Side-chain replacements in a nanobody against an Albugo thioredoxin domain-containing protein

Target, possibly a single domain of the protein: MMEVSQSVKDADHWNQILAISEQKLVVVDLHKSWCGPCKIMEPTYKRLIAEIENAQERLLFVSLDQSMLLIETENTPSCKPRFLLFRERKPIVEIAGANAPKLEFLVRQHCPSLKSNDEDP

Starting nanobody, numbered sequentially rather than by an antibody scheme: EVQLVESGGGLVQPGGSLRLSCAASGRTSSIYIMGWFRQAPGKGRELVASISSRSGRTYYPDSVEGRFTISRDNAKRMVYLQMNSLRAEDTAVYYCAANDGRNGVGIPAYWGQGTQVTVSS

A model of the two together, with the target as the first chain:
């Protein structure tokens, strides 16, 4: 069974993902090292991939370990993840916590369409 | 197209002090946060200090709080790490790192080659 998301490995990998965000909606699970990626969201990822037409060409799920970042990290024991939606190399939406209904709504709202649905039947 | 060059590493006795320097060159205008990571043998890299060019705000993990101070000199494009009250557990390769504001997150896009700090009697 294929993994529904992939972990960002380094800055070169992130730059590749940013380039992909010019064509696809990129959903980033920004998590703490000791918590790992939010596994309770995996069913939501699978449903979105199954229901969104041509999802492989329009949508990408990735995870990003906060310990890789230069930014100030929270000093709390909370495992609450942050989700960032990226398009055109920019963050367009941030979602606090594992809010599956909100994530699903925003993914469907921002997932780019392909060129023309009728152009290549 | 950004280069980071560290200096100031070396051998020091416990309780001693050391000042690391990081010179940034190239297209540095897009950097908004710089910092220092360290990597001890057999361990992953960990952030030990960061400083934001936007806010001037600094961050330190508990392991170095009160002992390490990050500062910068914008005119010289330099970042410094003053390390005081050094302990054996501070022995590591220290890396200067910087993000690229064009990448949308705080993941380091640029790394120095590293400078060895050894705390030993």
């Amino acid at each position: 069974m294929m993994e529904v998301s992939q972990s960002v490995k380094d800055a070169d990998h992130w730059n590749q993902i940013l380039a992909i965000s010019e064509q696809k909606l990129v959903v980033v699970d920004l998590h703490k090292s000791w918590c790992g990626p939010c596994k309770i969201m995996e069913p939501t990822y699978k449903r979105l991939i199954a229901e969104i037409e041509n999802a492989q060409e329009r949508l990408l799920f990735v995870s990003l370990d906060q310990s890789m970042l230069l930014i100030e990290t929270e000093n709390t024991p909370s495992c609450k993840p942050r989700f960032l939606l990226f398009r055109e190399r920019k963050p367009i939406v941030e979602i606090a916590g594992a809010n599956a209904p909100k994530l699903e709504f925003l993914v469907r709202q921002h997932c780019p369409s392909l060129k023309s649905n009728d152009e290549d039947p | 197209e950004v280069q980071l060059v560290e200096s100031g590493g070396g051998l020091v006795q416990p309780g001693g002090s050391l000042r690391l320097s990081c010179a940034a060159s190239g297209r540095t205008s897009s950097i908004y946060i710089m910092g220092w990571f360290r990597q001890a043998p057999g361990k992953g890299r960990e952030l030990v200090a960061s400083i934001s060019s936007r806010s001037g705000r600094t961050y330190y993990p508990d392991s170095v709080e009160g002992r390490f101070t990050i500062s910068r000199d914008n005119a010289k494009r330099m970042v410094y790490l003053q390390m005081n009250s050094l302990r054996a557990e501070d022995t590591a390769v220290y890396y200067c790192a910087a993000n690229d504001g064009r990448n949308g997150v705080g993941i380091p896009a640029y790394w120095g080659q590293g400078t060895q700090v050894t705390v030993s009697s």

All structures and binding outcomes here are computed predictions, and none comes from an assay.

Trial 1. p.Arg57Phe + p.Asn103Gln. Binder Arg57 (CDR2) forms a salt bridge with target Glu72, while Asn103 (CDR3) meets target Trp14 and Leu18, hydrogen-bonding to Trp14 through its backbone. The predicted reading is no real difference in affinity, and the starting design remains the incumbent. The pose shifts and neither new residue keeps a steady contact, so the original contacts seem dispensable here.

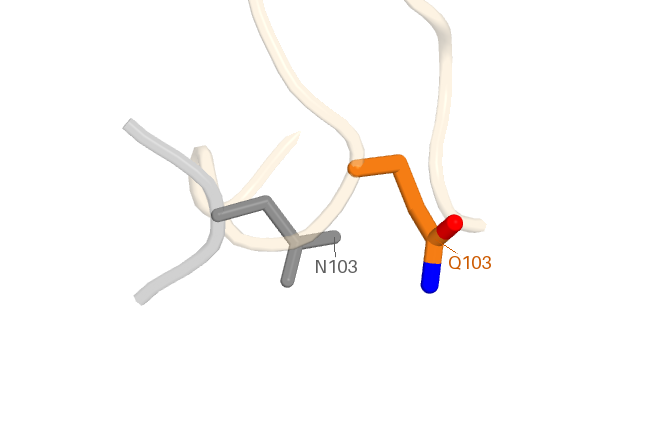
p.Asn103Gln, with the old binder overlaid on the new pose, the old side chain gray and the new orange; target residues, blue elsewhere, are too distant to draw. Only one of the repeated predictions is pictured each time, with dashes for its possible hydrogen bonds; the text goes by what most predictions agree on, which may be fewer bonds.

Trial 2. p.Ile107Asp + p.Pro108Val. In CDR3, Ile107 lies against target Trp14 and Leu69, and Pro108 against target Leu70. With these replacements, the binder is predicted to hold about as firmly, and the incumbent stays. Asp107 only grazes the target, while Val108 retains Leu70. The pose shifts, and new contacts, including binder Val105 with target Pro91, may offset the lost hydrophobic packing.

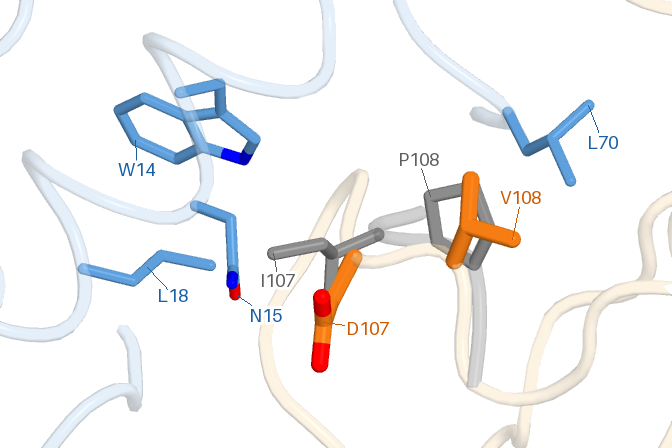
p.Ile107Asp + p.Pro108Val near target Trp14, Asn15, Leu18 and Leu70, with the old binder overlaid on the new pose.

Trial 3. p.Gly104Leu. Gly104, in CDR3, skims target Phe86 and Pro91. The modelled interaction is essentially undisturbed, and the replacement is not kept. Leu104 merely brushes target Arg89, so its added bulk apparently finds little to bury.

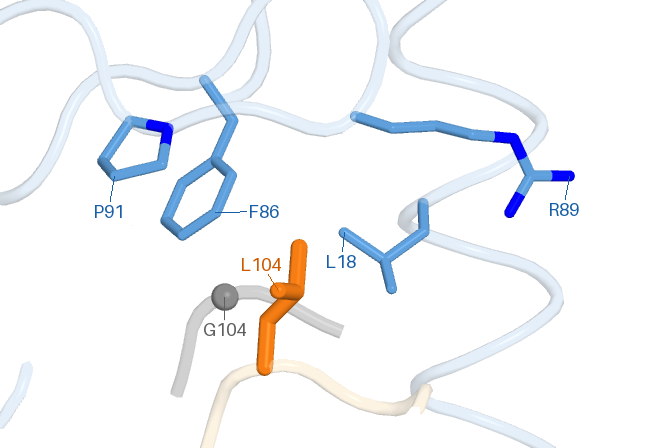
p.Gly104Leu near target Leu18, Phe86, Arg89 and Pro91.

Trial 4. p.Val105Ile + p.Ile107Met. In CDR3, Val105 contacts target Trp14 and Phe86, and Ile107 contacts target Trp14 and Leu69. The computed verdict is a gain, and this variant becomes the incumbent. Both positions keep their partners, with Ile105 adding target Leu69 and Met107 adding target Ala11. Longer nonpolar side chains probably fill this hydrophobic patch better, though their contributions cannot be separated.

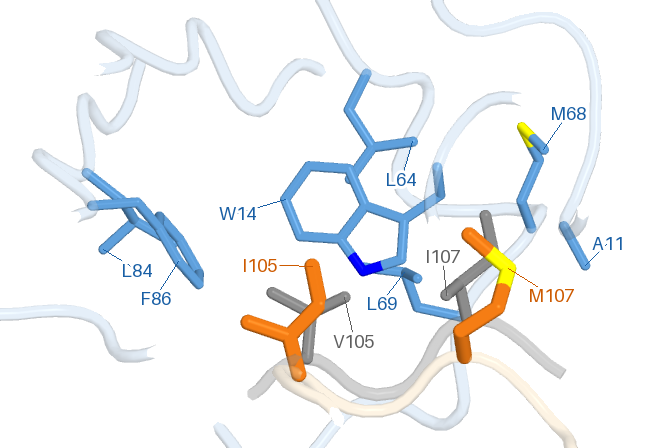
p.Val105Ile + p.Ile107Met near target Ala11, Trp14, Leu69 and Phe86.

Trial 5. p.Gly106Arg + p.Pro108Ala. In CDR3, Gly106 makes a backbone-to-backbone hydrogen bond with target Leu70, against which Pro108 also rests. Should these replacements be made, recognition is expected to deteriorate, so the incumbent stands. Both contacts survive, Arg106 reaches target Ile71, and Ala108 gains a backbone bond to target Met68. These additions do not explain the loss; a charge beside nonpolar residues, or a loop loosened without proline, might.

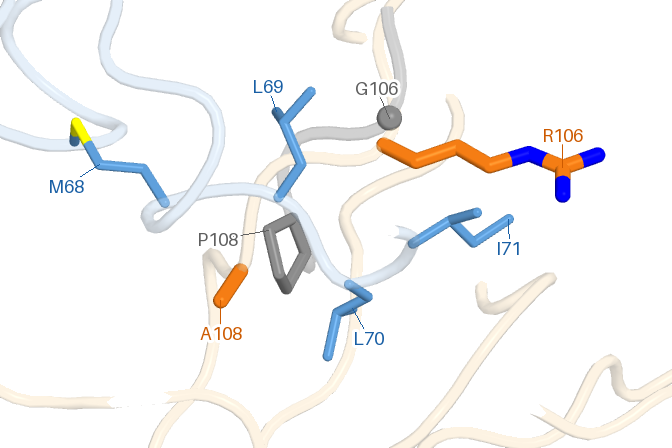
p.Gly106Arg + p.Pro108Ala near target Met68, Leu69, Leu70 and Ile71.

Trial 6. p.Ser52Glu + p.Asn103Gly. Ser52 (CDR2) touches target Glu72, and Asn103 now only grazes target Trp14, Leu18 and Arg89. The variant is classed as neutral for predicted binding and is not retained. Glu52 has no steady partner and Gly103 makes only glancing contacts, suggesting that neither original side chain contributes much.

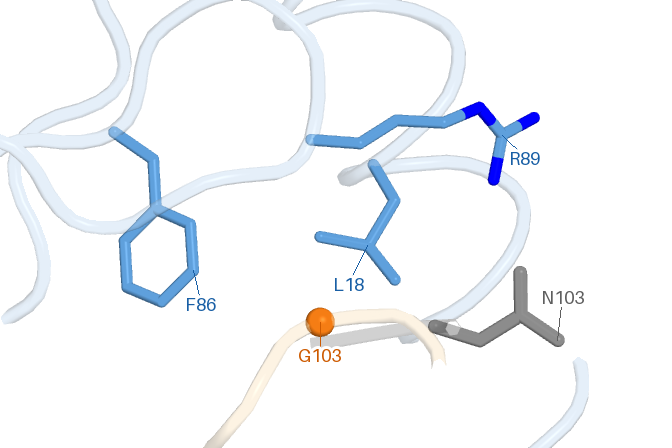
p.Asn103Gly near target Leu18, Phe86 and Arg89.

Trial 7. p.Gly35Asp + p.Arg57His. Gly35 (CDR1) sits just within reach of target Leu70, and Arg57 now forms its salt bridge with target Glu74. The predicted reading is a large loss in affinity, and the incumbent stays. No reliable pose emerges. Since Arg57 was replaced without evident cost in trial 1, a carboxylate crowded beside Leu70 is the likelier cause, although it is not tested alone.

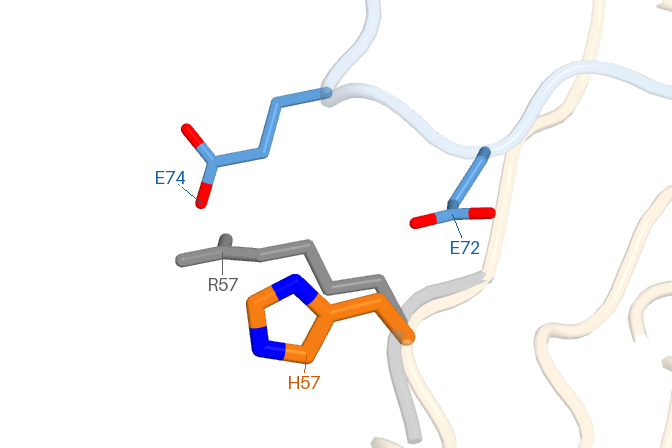
p.Arg57His near target Glu72 and Glu74, with the variant overlaid on the earlier pose.

Trial 8. p.Asn103Leu. Asn103 lies at the fringe of target Trp14, Leu18 and Arg89. With this replacement, the binder is predicted to hold more firmly, giving a new incumbent. Leu103 settles against Asn15 and Leu18 of the target helix, and its backbone hydrogen-bonds to Trp14. A branched nonpolar side chain probably covers this surface in a way that Asn, Gln and Gly do not.

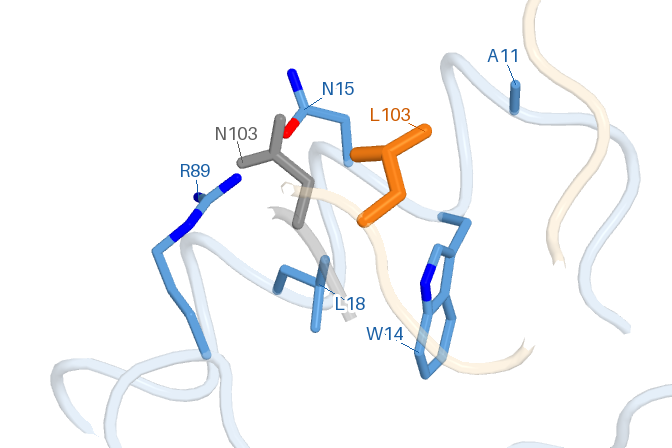
p.Asn103Leu near target Trp14, Asn15 and Leu18.

Trial 9. p.Ile105Thr + p.Gly106Ile. Ile105 contacts target Trp14 and Leu69, and Gly106 supplies the backbone bond to target Leu70. The modelled interaction is severely undermined, and both replacements are discarded. The pose shifts: Thr105 loses steady contact, Ile106 takes up target Trp14, Leu69, Ile71 and Phe86, and binder Leu103 loses its bond to Trp14. A smaller, polar residue at 105 may fail to anchor the loop.

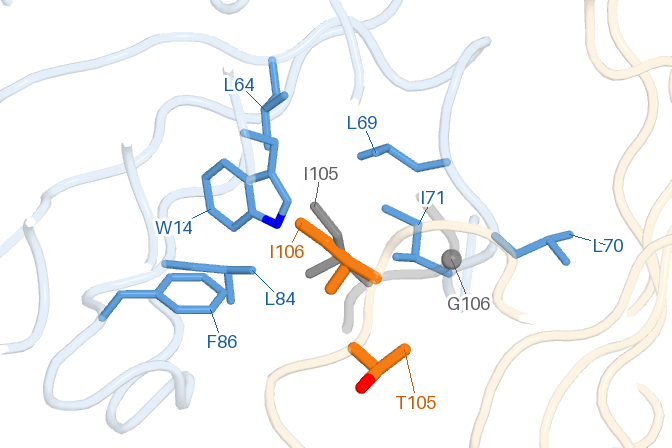
p.Ile105Thr + p.Gly106Ile near target Trp14, Leu69, Leu70, Ile71 and Phe86.

Trial 10. p.Ile33Val + p.Ala97Val. Ile33 (CDR1) rests against target Leu70, which Ala97 (CDR3) scarcely reaches. The computed verdict is a loss, and the incumbent is unchanged. Both valines contact Leu70, and Val33 also meets target Ile71. The contacts offer no clear explanation, though the space around Leu70 may be sensitive to shape.

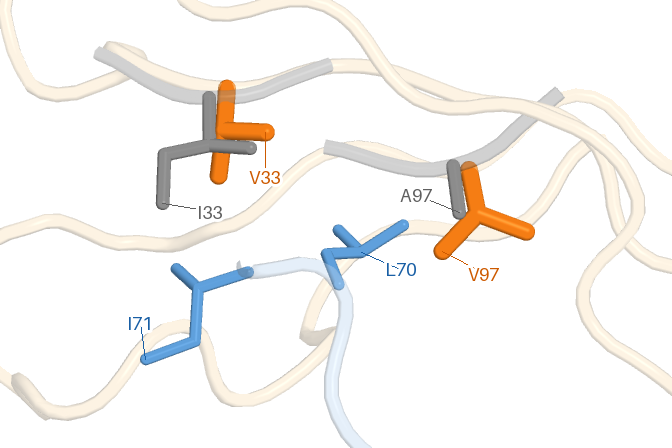
p.Ile33Val + p.Ala97Val near target Leu70 and Ile71.

Trial 11. p.Gly104His + p.Gly106Ile. Gly104 just brushes target Trp14, and Gly106 bonds to the target Leu70 backbone. Should these replacements be made, recognition is expected to improve, and the variant becomes the incumbent. His104 lies against target Phe86, Lys90 and Pro91 and hydrogen-bonds to the backbone of target Arg89, plausibly helped by a polar ring that leucine lacks. Ile106 keeps the backbone bond and adds target Ile71, while binder Ile105 trades target Leu69 for Leu64 and Leu84. Credit cannot be divided, but the tolerance of Ile106 here points to Thr105 as the likely liability in trial 9.

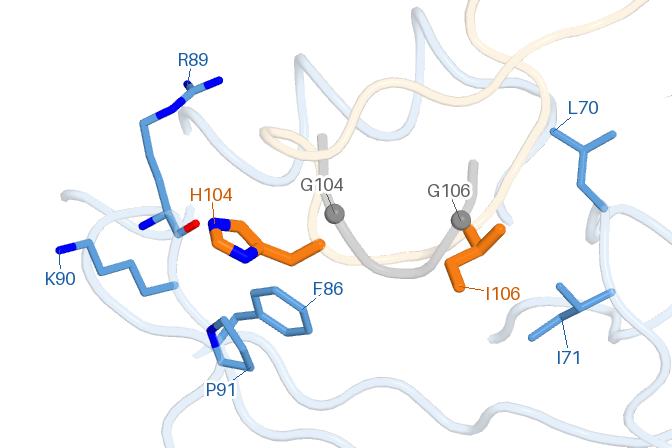
p.Gly104His + p.Gly106Ile near target Leu70, Ile71, Phe86, Arg89, Lys90 and Pro91.

Trial 12. p.Ile106Ser + p.Met107Ile. Ile106 bonds to target Leu70 and touches target Ile71, while Met107 contacts target Ala11 and Trp14. The variant is classed as neutral for predicted binding, and the incumbent stays. Ser106 loses Ile71 but adds another hydrogen bond to the Leu70 backbone. Ile107 keeps both partners and also reaches target Asp10, Met68 and Leu69, so the changes may balance.

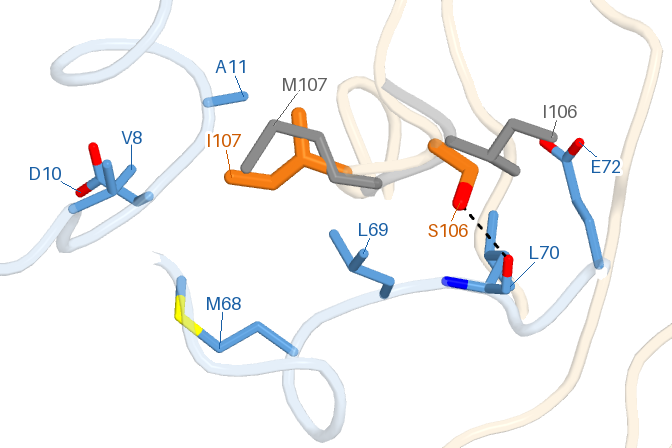
p.Ile106Ser + p.Met107Ile near target Asp10, Ala11, Met68, Leu69 and Leu70.

Trial 13. p.His104Gly + p.Met107Tyr. His104 engages target Phe86 and Arg89 through Pro91, and Met107 meets target Ala11 and Trp14. The predicted reading is a large loss in affinity, and neither replacement is kept. Gly104 has no steady contact, and Tyr107 keeps both partners while adding target Asn15. The pose shifts, separating binder Leu47 and Ser50 from target Leu70. Removal of the histidine, the bulk of tyrosine, or both could be responsible.

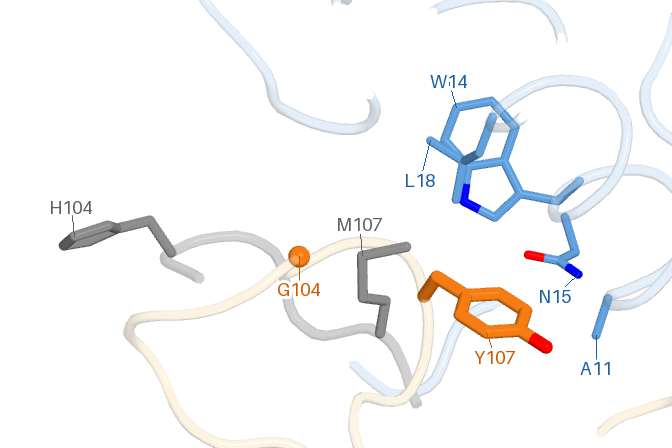
p.His104Gly + p.Met107Tyr near target Ala11, Trp14, Asn15 and Leu18, with the old binder overlaid on the new pose.

Trial 14. p.Ser50Thr + p.Ala98Pro. Ser50 (CDR2) hydrogen-bonds to the backbone of target Leu70, a residue that Ala98 (CDR3) only skims. With these replacements, the binder is predicted to hold far less firmly, and the incumbent stands. The variant cannot be placed with confidence. Proline may distort the base of CDR3, or threonine's extra methyl may crowd Leu70.

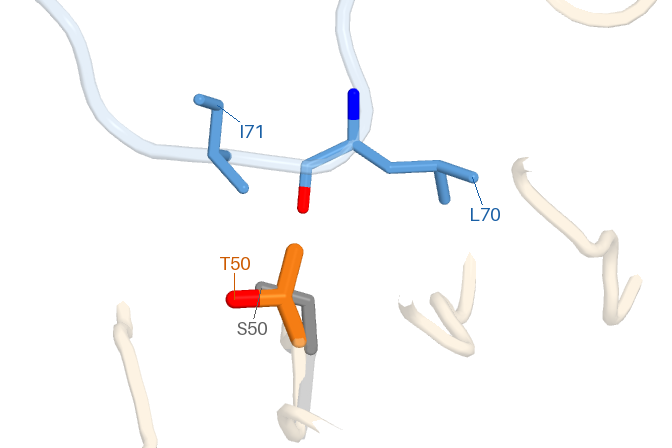
p.Ser50Thr near target Leu70 and Ile71, with the variant overlaid on the earlier pose.

Trial 15. p.Ser50Arg + p.Ile106Glu. Ser50 and Ile106 both bond to the target Leu70 backbone, and Ile106 also contacts target Ile71. The modelled interaction is undermined, and the incumbent stays. Arg50 touches Leu70 without the hydrogen bond, Glu106 keeps its backbone bond and lies against Leu70 and Ile71, and binder His104 loses its bond to target Arg89. The lost bonds and two unpaired charges beside nonpolar residues are plausible costs.

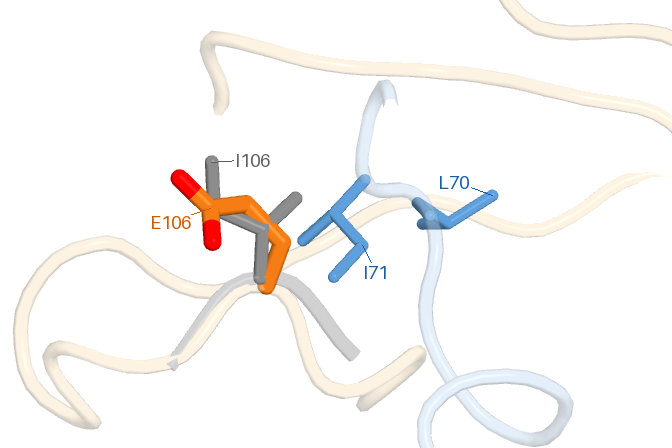
p.Ile106Glu near target Leu70 and Ile71.

Trial 16. p.Ile33Met + p.His104Asp. Ile33 contacts target Leu70, and His104 engages target Phe86 and Arg89 through Pro91. The computed verdict is a large loss, and the incumbent is retained. In a shifted pose, Met33 spreads across target Leu70, Ile71 and Glu72, while Asp104 trades the histidine's contacts for a hydrogen bond to target Trp14. Binder Leu47 and Ser50 again leave Leu70. The resemblance to trial 13 suggests that His104 helps hold the pose, although neither trial isolates it.

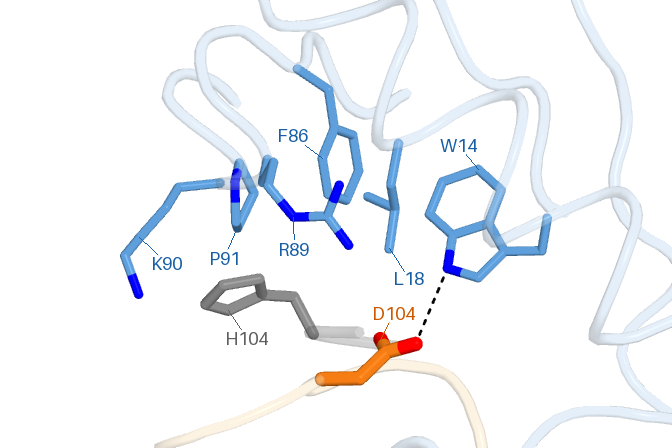
p.His104Asp near target Trp14, Phe86, Arg89, Lys90 and Pro91.

The best design is that of trial 11, carrying p.Asn103Leu + p.Gly104His + p.Val105Ile + p.Gly106Ile + p.Ile107Met. It is predicted to bind far better than the starting nanobody, with a confidently modelled interface.

Final sequence: EVQLVESGGGLVQPGGSLRLSCAASGRTSSIYIMGWFRQAPGKGRELVASISSRSGRTYYPDSVEGRFTISRDNAKRMVYLQMNSLRAEDTAVYYCAANDGRLHIIMPAYWGQGTQVTVSS

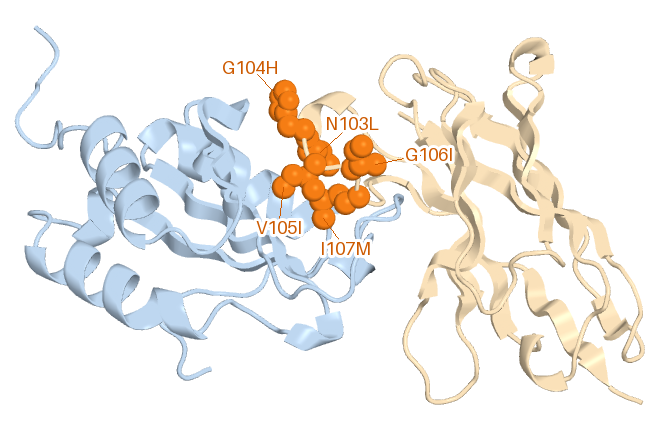
The final complex, with the target pale blue, the binder pale orange and side chains that differ from the start as orange spheres.

The predictions favor a largely hydrophobic CDR3 around target Trp14: leucine at binder position 103 against the helix, isoleucine at 105 reaching target Leu64, Leu84 and Phe86, and methionine or isoleucine at 107 beside target Ala11. At 104 they favor histidine, which combines ring packing with a hydrogen bond to target Arg89. They also favor keeping target Leu70 enclosed by binder Ile33, Phe37, Leu47 and Pro108, with its backbone bonded by Ser50 and by the main chain at 106, where isoleucine or serine is accepted. Binder Tyr59 remains against target Glu72, while the Arg57 salt bridge appears optional.

On the evidence of paired replacements only, the predictions disfavor charges near target Leu70 (binder positions 35, 50 and 106), a small polar residue at 105, tyrosine at 107, proline at 98, and replacing Ile33, Ser50 or His104.